# A nanobody against a leucine-rich repeat protein from Emiliania huxleyi

The starting design is a 124-residue nanobody that sits against a short strand and neighbouring loops of its target, a leucine-rich repeat domain-containing protein from Emiliania huxleyi. Every structure and outcome here is computed, and none comes from an assay.

Target sequence, possibly one domain of the protein: MERWEGGEEEEEEGEEEGEEEEGPAYPIDEGGHALVPNGVIALEGGAFYECSTLTSITLPDSLTAIGDEAFNGCDYLTAVTLPDSLASISERAFGGCSALTSLTLPDSLTSGGGCRL

Starting nanobody: QVQLVESGGGLVQPGGSLRLSCAASGFTISSYFVGWFRQDPGKEREFVAALYDRLGLYAYADSVKGRFTISRDNAKNTLYLQMNNPKPEDTAVYYCARTSPGTFSRDTDSADYWGQGTQVTVSS

In silico complex, binder last:
């Protein structure tokens, strides 16, 4: 006696990679790694904002800019290799990256002994 | 010439607080990774904290996280270490350090200039 009606409600899940909220701009795999595809020229502002599952990332040689707060809140990110093509890193790009053990800026950003914004 | 001069060390009781200062000259601290290391007698220097404020990078050794705070005053070209709730194992000589341009590592080999150190003694 009971009848369940397949009333279809779409809103259940979907998730979606397009759902918005603050999900990462690029997928983070089960090991905490993200790959930014070849050809990407810039990480947008907040690309990995508060992505506490991110532990490592591969950045393409095409990348020239890292946007504001791109890795802000990546509490478990331990290292990042910045590509030689990088021409700018915006403010607070590594805010809250308390697990970083090292970071080397490419020479284009250290001319004059400092980082350019 | 690049110089780093630490001050503010001394005797502190457990649960108290102490602030160390590092006056920098010969470079602008906002343009470098700068930090604090410490050394017990007979041991190697160990990382305590570092910052690069433009990138929002503030890093702490696990043993001091939540108790120590690194900060800077750009107008005074001075780096600080606020030591809250110190413990006897925090007793050490504290060194201010600057890294090579563009580099940061928690190992001592990233530092190209060191201060002469200031002693902190936490009574037991």
């Amino acid at each position: 006696m009971e009848r369940w009606e397949g009333g279809e409600e779409e809103e259940e899940e979907g998730e979606e990679e397009g759902e918005e909220e603050e999900g990462p701009a690029y997928p983070i795999d089960e090991g905490g790694h993200a790959l930014v595809p070849n050809g990407v020229i810039a990480l947008e502002g907040g690309a990995f904002y508060e992505c506490s599952t991110l532990t490592s990332i591969t950045l393409p040689d095409s990348l020239t800019a890292i946007g504001d707060e791109a890795f802000n809140g990546c509490d478990y990110l331990t290292a990042v290799t910045l590509p030689d093509s990088l021409a700018s890193i915006s403010e607070r790009a590594f805010g809250g990256c308390s697990a970083l053990t090292s970071l080397t800026l490419p020479d284009s950003l250290t001319s004059g002994g400092g980082c350019r914004l | 010439q690049v110089q780093l001069v630490e001050s503010g060390g001394g005797l502190v009781q457990p649960g108290g607080s102490l602030r160390l200062s590092c006056a920098a000259s010969g470079f602008t601290i906002s343009s470098y990774f700068v930090g604090w290391f410490r050394q017990d007698p007979g041991k190697e220097r160990e990382f305590v904290a570092a910052l690069y404020d433009r990138l929002g990078l503030y890093a702490y050794a696990d043993s001091v996280k939540g108790r120590f705070t690194i900060s800077r005053d750009n107008a005074k070209n001075t780096l600080y270490l606020q030591m809250n709730n110190p413990k006897p194992e925090d007793t050490a000589v504290y060194y201010c350090a600057r890294t090579s341009p563009g580099t940061f590592s928690r190992d001592t080999d990233s530092a190209d200039y060191w201060g002469q150190g200031t002693q902190v003694t936490v009574s037991s």

Residues are numbered sequentially along each chain, not by an antibody scheme. In CDR3, the binder's Gly102, Phe104 and Arg106 form backbone hydrogen bonds with target Leu105, Leu103 and Thr101, respectively. In CDR2, Arg54 and Leu55 pair with the target backbone from Arg92 to Phe94, while Tyr52 meets target Cys115 and Leu57 rests on target Leu100. Phe33 in CDR1 lies against target Leu103 and Leu105. All mutations are in the binder, and each trial builds on the current lead, initially this design.

Trial 1. With Gly56Ser and Leu57Ile in CDR2, predicted binding falls sharply. Gly56 originally lies close to target Arg92 and Phe94 through Gly96, and Leu57 covers target Leu100. The variant has no reliable placement, so its contacts cannot be read. Adding a side chain at 56 or branching nearer the backbone at 57 could disturb the loop, but the effects are not separated. Both mutations are dropped.

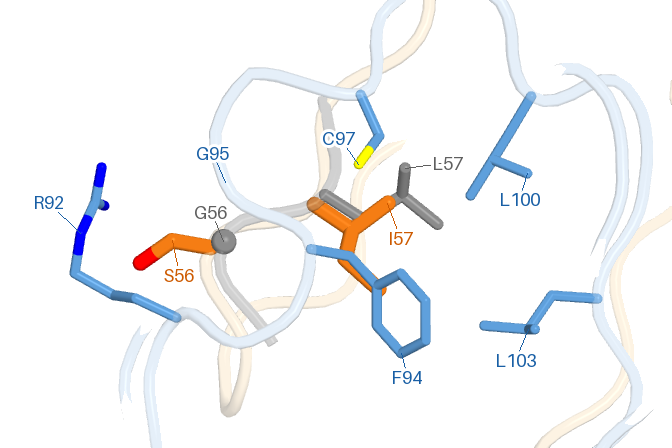
Gly56Ser and Leu57Ile laid onto the earlier pose near target Arg92, Phe94 and Leu100, with old side chains gray, new ones orange and target residues blue. Here and below, any dashes link polar atoms that lie close in one sampled model; only those that persist from model to model count as bonds in the text.

Trial 2. Relative to the current lead, Leu55Thr in CDR2 with Gly102Arg in CDR3 is predicted to bind far worse. Leu55 nestles against target Ile89 and Phe94 and bonds to the backbone of Ala93 and Phe94, while binder Gly102 pairs with target Leu105. The variant cannot be positioned with confidence. Threonine offers less hydrophobic surface and arginine needs much more room than glycine, so either could be responsible. Neither is kept.

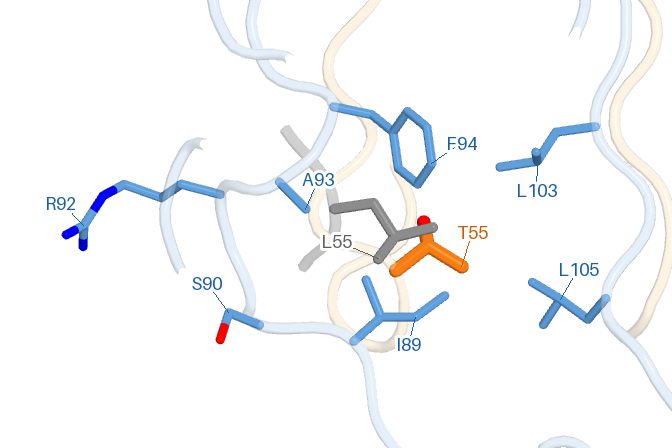
Leu55Thr among target Ile89, Ala93, Phe94 and Leu103.

Trial 3. After Tyr52Leu and Leu55His, both in CDR2, computed affinity is greatly diminished. Tyr52 lies against target Cys115 and hydrogen-bonds to its backbone, and Leu55 occupies the hydrophobic patch at target Ile89 and Phe94. No dependable complex emerges. Losing the ring at 52, or putting a polar ring into that patch, might explain it. The lead is unchanged.

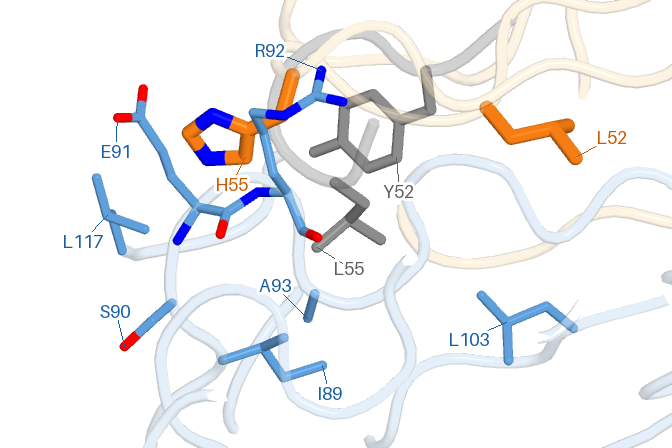
Tyr52Leu and Leu55His laid onto the earlier pose near target Ile89, Arg92, Leu103 and Leu117.

Trial 4. The binder bearing Phe104Leu in CDR3 is expected to hold the target far less well than the current lead. Phe104 lies across target Thr101 and Ser102 while its backbone pairs with target Leu103. With leucine, the binding mode becomes uncertain. Since leucine is also hydrophobic, this lone mutation suggests that the ring's size or flat shape matters. Phenylalanine stays.

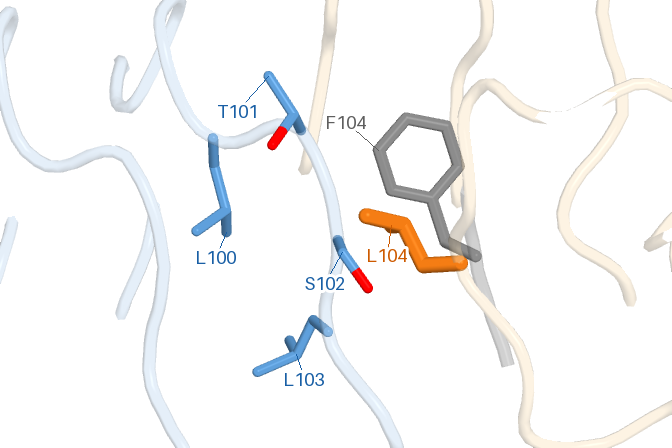
Phe104Leu beside target Leu100, Thr101, Ser102 and Leu103.

Trial 5. Modelled binding after Gly56Tyr in CDR2 is greatly reduced. Glycine only grazes target Arg92 and the stretch from Phe94 to Gly96, yet replacing it leaves no trustworthy pose. There may be little room for a side chain here, or the loop may need a backbone conformation that glycine adopts most easily. Either would also fit trial 1. The mutation is discarded.

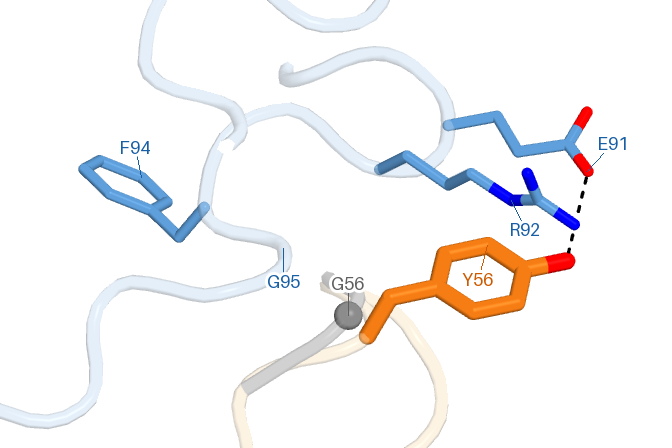
Gly56Tyr near target Glu91, Arg92, Phe94 and Gly95.

Trial 6. Against the current lead, Ser31Asp in CDR1 with Tyr58His in CDR2 is predicted to bind better. Residue 31 shifts its light contact from target Gly113 and Gly114 to Gly114 and Cys115. His58 brushes target Cys97 and Ser98, where tyrosine had no consistent contact.

The firmer gains lie elsewhere: binder Leu57 reaches target Cys97, framework Tyr60 pairs with the backbone of target Ser98, and binder Arg106 bonds to the backbone of target Ala99. The smaller ring at 58 may let this edge settle closer, though the trial does not isolate it. Both mutations enter the lead.

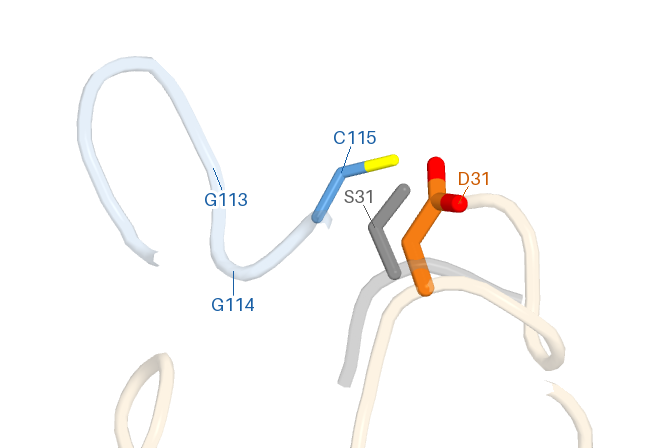
Ser31Asp beside target Gly113, Gly114 and Cys115.

Trial 7. With Arg54Phe in CDR2, predicted affinity improves over the current lead. Arginine's only steady contribution is a backbone hydrogen bond with target Arg92. Phenylalanine preserves it and also lies against target Ser90, Glu91 and Leu117. A rigid, nonpolar ring probably covers this surface better than a flexible, charged chain, even with a glutamate nearby. Phe54 is carried forward.

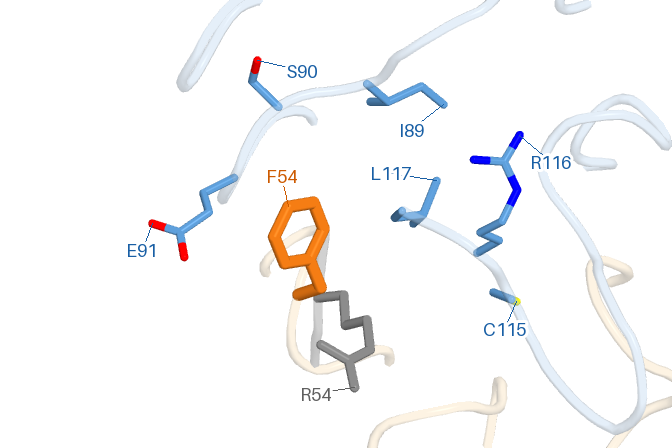
Arg54Phe near target Ser90, Glu91 and Leu117.

Trial 8. The binder bearing Asp31Ser, a reversion in CDR1, is expected to bind about as well as the current lead. By now residue 31 pairs with the backbone of target Cys115, and serine does so just as aspartate does. Binder Phe33 gains contact with Cys115, while binder Leu57 loses target Cys97. The negative charge seems dispensable, which points indirectly to His58 as the useful mutation in trial 6. The lead retains Asp31.

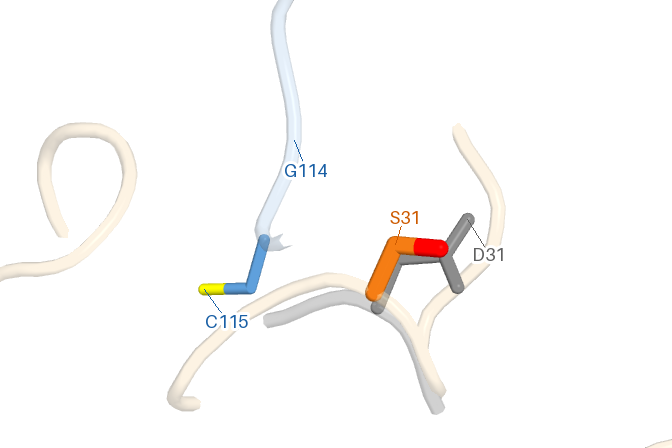
Asp31Ser next to target Gly114 and Cys115.

Trial 9. Computed binding improves after Tyr52Phe in CDR2 and Thr99Phe in CDR3. In the lead, Tyr52 rests on target Cys115 and Leu117 without its earlier hydrogen bond, and phenylalanine keeps both contacts. Binder residue 99 has no lasting target contact before or after.

Binder Thr103, however, now hydrogen-bonds to the backbone of target Leu103 and both bonds to and leans on target Thr104. Phe99 might reshape CDR3, or removing the hydroxyl at 52 might suit its nonpolar neighbours, but the contacts do not settle which. Both mutations join the lead.

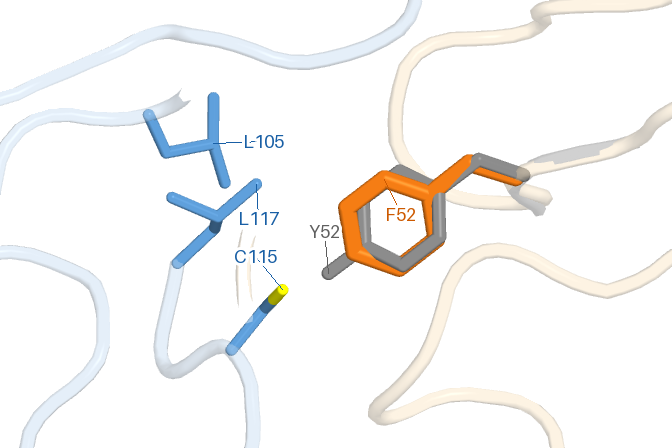
Tyr52Phe with target Leu105, Cys115 and Leu117.

Trial 10. Relative to the current lead, Thr103Arg in CDR3 is predicted to bind about the same. Threonine's hydrogen bonds to target Leu103 and Thr104 give way to glancing contact, and binder Ser105 loses its hold on target Ser102. These interactions apparently add little on balance, which cautions against crediting them for the gain in trial 9. Threonine remains.

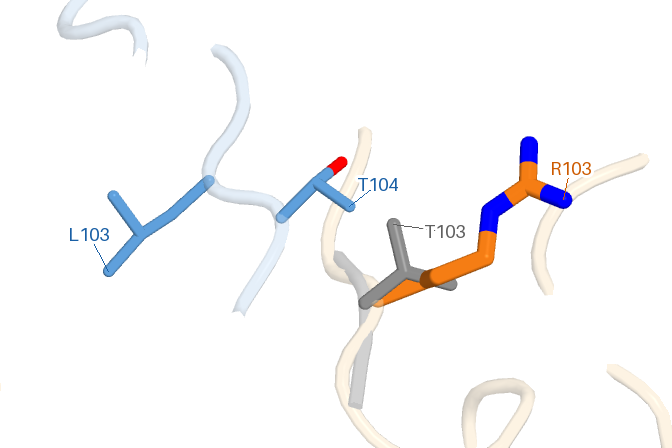
Thr103Arg alongside target Leu103 and Thr104.

Trial 11. With Phe104Asp and Arg106Phe in CDR3, modelled affinity drops far below the current lead's. Phe104 now covers target Leu100 through Ser102, and Arg106 bonds to the target backbone from Ser98 to Thr101. The variant finds no convincing position. Aspartate puts a charge where a ring lay, and phenylalanine cannot donate arginine's side-chain hydrogen bonds. Since replacing Phe104 alone is already costly, the price of losing Arg106 is unknown. Neither mutation is adopted.

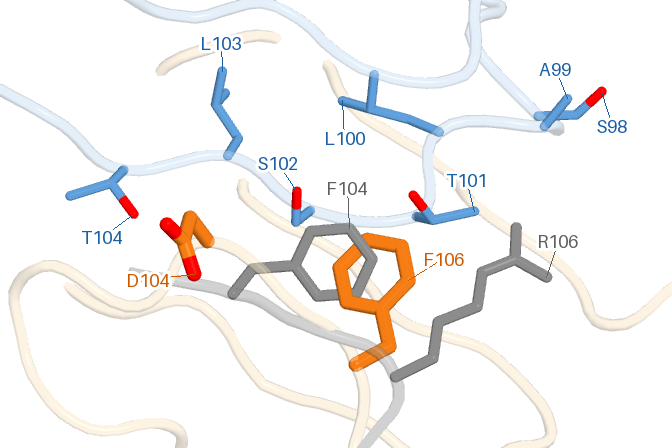
Phe104Asp and Arg106Phe laid onto the earlier pose along target Ser98 through Thr104.

Trial 12. The binder bearing Phe104Asn is predicted to hold the target much more weakly than the current lead. A small, neutral amide replaces the ring over target Leu100, Thr101 and Ser102, and the placement becomes unreliable. Charge is therefore not needed to upset this site, and loss of the broad ring is the likelier common cause. Phe104 is retained.

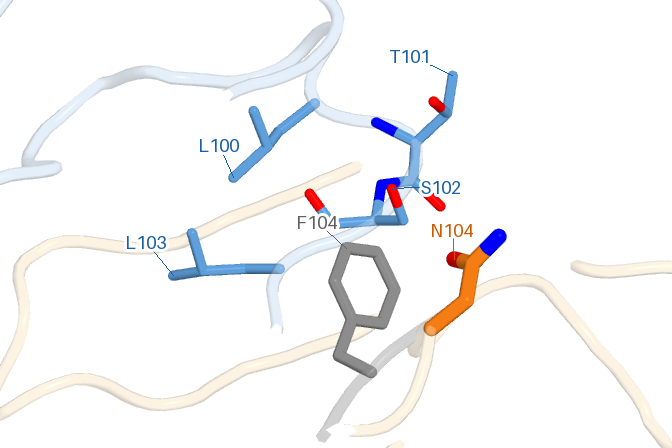
Phe104Asn laid onto the earlier pose by target Leu100 through Leu103.

Trial 13. Predicted binding is essentially unchanged after Tyr32Phe in CDR1 and Phe54Trp in CDR2. Tyr32 rests against target Gly113 and Gly114, a contact that phenylalanine does not sustain. Trp54 keeps the contacts of Phe54, reaches target Arg116 and hydrogen-bonds to the backbone of target Ile89, as its indole NH allows. A gain at 54 may offset a loss at 32, or both may be neutral. The lead takes neither.

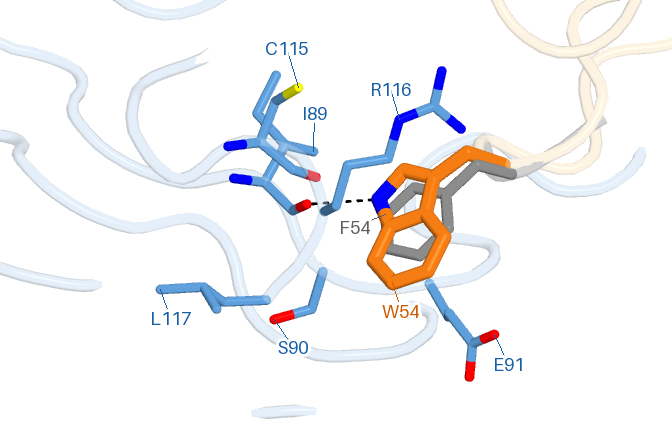
Phe54Trp near target Ile89, Ser90, Glu91, Arg116 and Leu117.

Trial 14. Compared with the current lead, Thr103Asn in CDR3 is expected to bind about equally well. Asparagine only skims target Leu103 and Thr104, giving up threonine's hydrogen bonds. Together with the arginine result, this suggests that the position tolerates polar side chains of quite different lengths. The lead keeps Thr103.

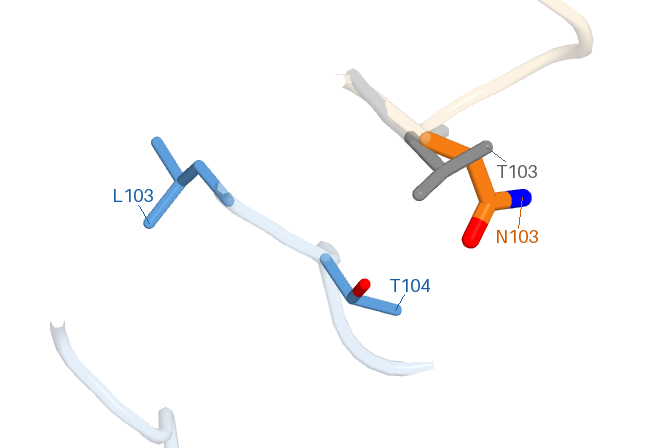
Thr103Asn by target Leu103 and Thr104.

Trial 15. With Phe104Glu, computed affinity is far lower than the current lead's. Glutamate reaches further than aspartate or asparagine but offers no flat face to target Leu100 through Ser102, and no well-defined complex results. Hydrophobic, neutral polar and acidic replacements all fare badly, consistent with a need for the aromatic ring. The mutation is set aside.

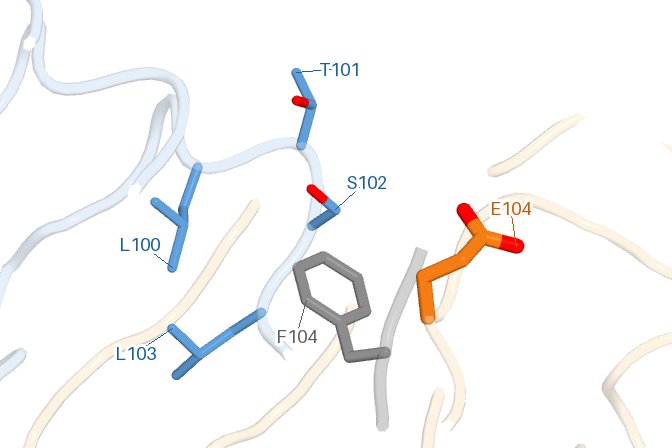
Phe104Glu laid onto the earlier pose near target Leu100 through Leu103.

Trial 16. The binder bearing Gly56Gln in CDR2 and Gly102Ile in CDR3 is predicted to bind far worse than the current lead. Here the contacts can still be read. Gln56 presses against target Arg92, Ile102 keeps the backbone bond to target Leu105, and binder Leu57 gains target Phe94. Binder Thr103 loses its bond to target Leu103 and its close fit against target Thr104.

Those losses hardly explain so large a drop, since trials 10 and 14 tolerate similar ones. Crowding or backbone strain at either former glycine is plausible. Neither mutation is kept.

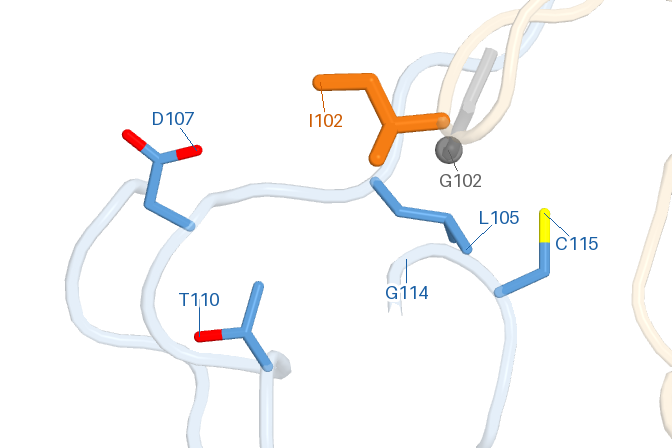
Gly102Ile near target Leu105, Asp107, Thr110 and Cys115.

The best design overall comes from trial 9. It carries Ser31Asp, Tyr52Phe, Arg54Phe, Tyr58His and Thr99Phe, has a confidently modelled interface and is predicted to bind far better than the starting nanobody.

Final nanobody: QVQLVESGGGLVQPGGSLRLSCAASGFTISDYFVGWFRQDPGKEREFVAALFDFLGLHAYADSVKGRFTISRDNAKNTLYLQMNNPKPEDTAVYYCARFSPGTFSRDTDSADYWGQGTQVTVSS

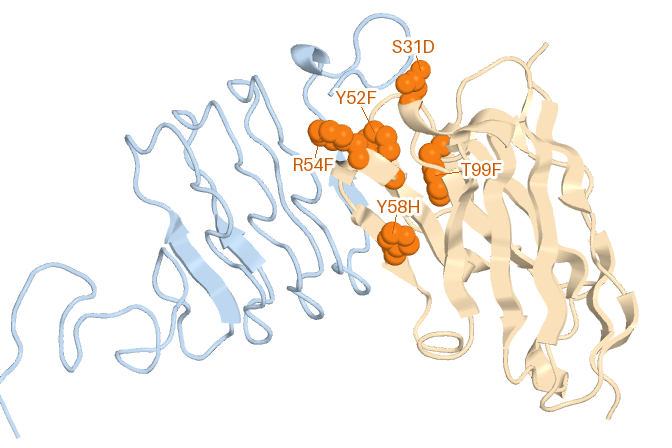
The whole final complex, with the target pale blue, the binder pale orange and side chains that differ from the start as orange spheres.

For this target, the predictions favor backbone pairing by CDR2 and CDR3, supported by aromatic and hydrophobic side chains. The clearest preference is for phenylalanine at binder position 104, over target Leu100 through Ser102. Position 54 does better with phenylalanine than arginine, and tryptophan appears acceptable. The favored design also has Phe52 against target Cys115 and Leu117, Leu55 against target Ile89 and Phe94, and Arg106 bonding to the target backbone from Ser98 to Thr101. These, like the binder's His58 and Phe99, are tested only in paired mutations, so their individual worth is less certain.

Binder positions 31 and 103 accept the polar alternatives tried. The predictions argue against non-aromatic residues at 104 and against replacing Gly56, and more tentatively against polar residues at 55 or bulk at 102.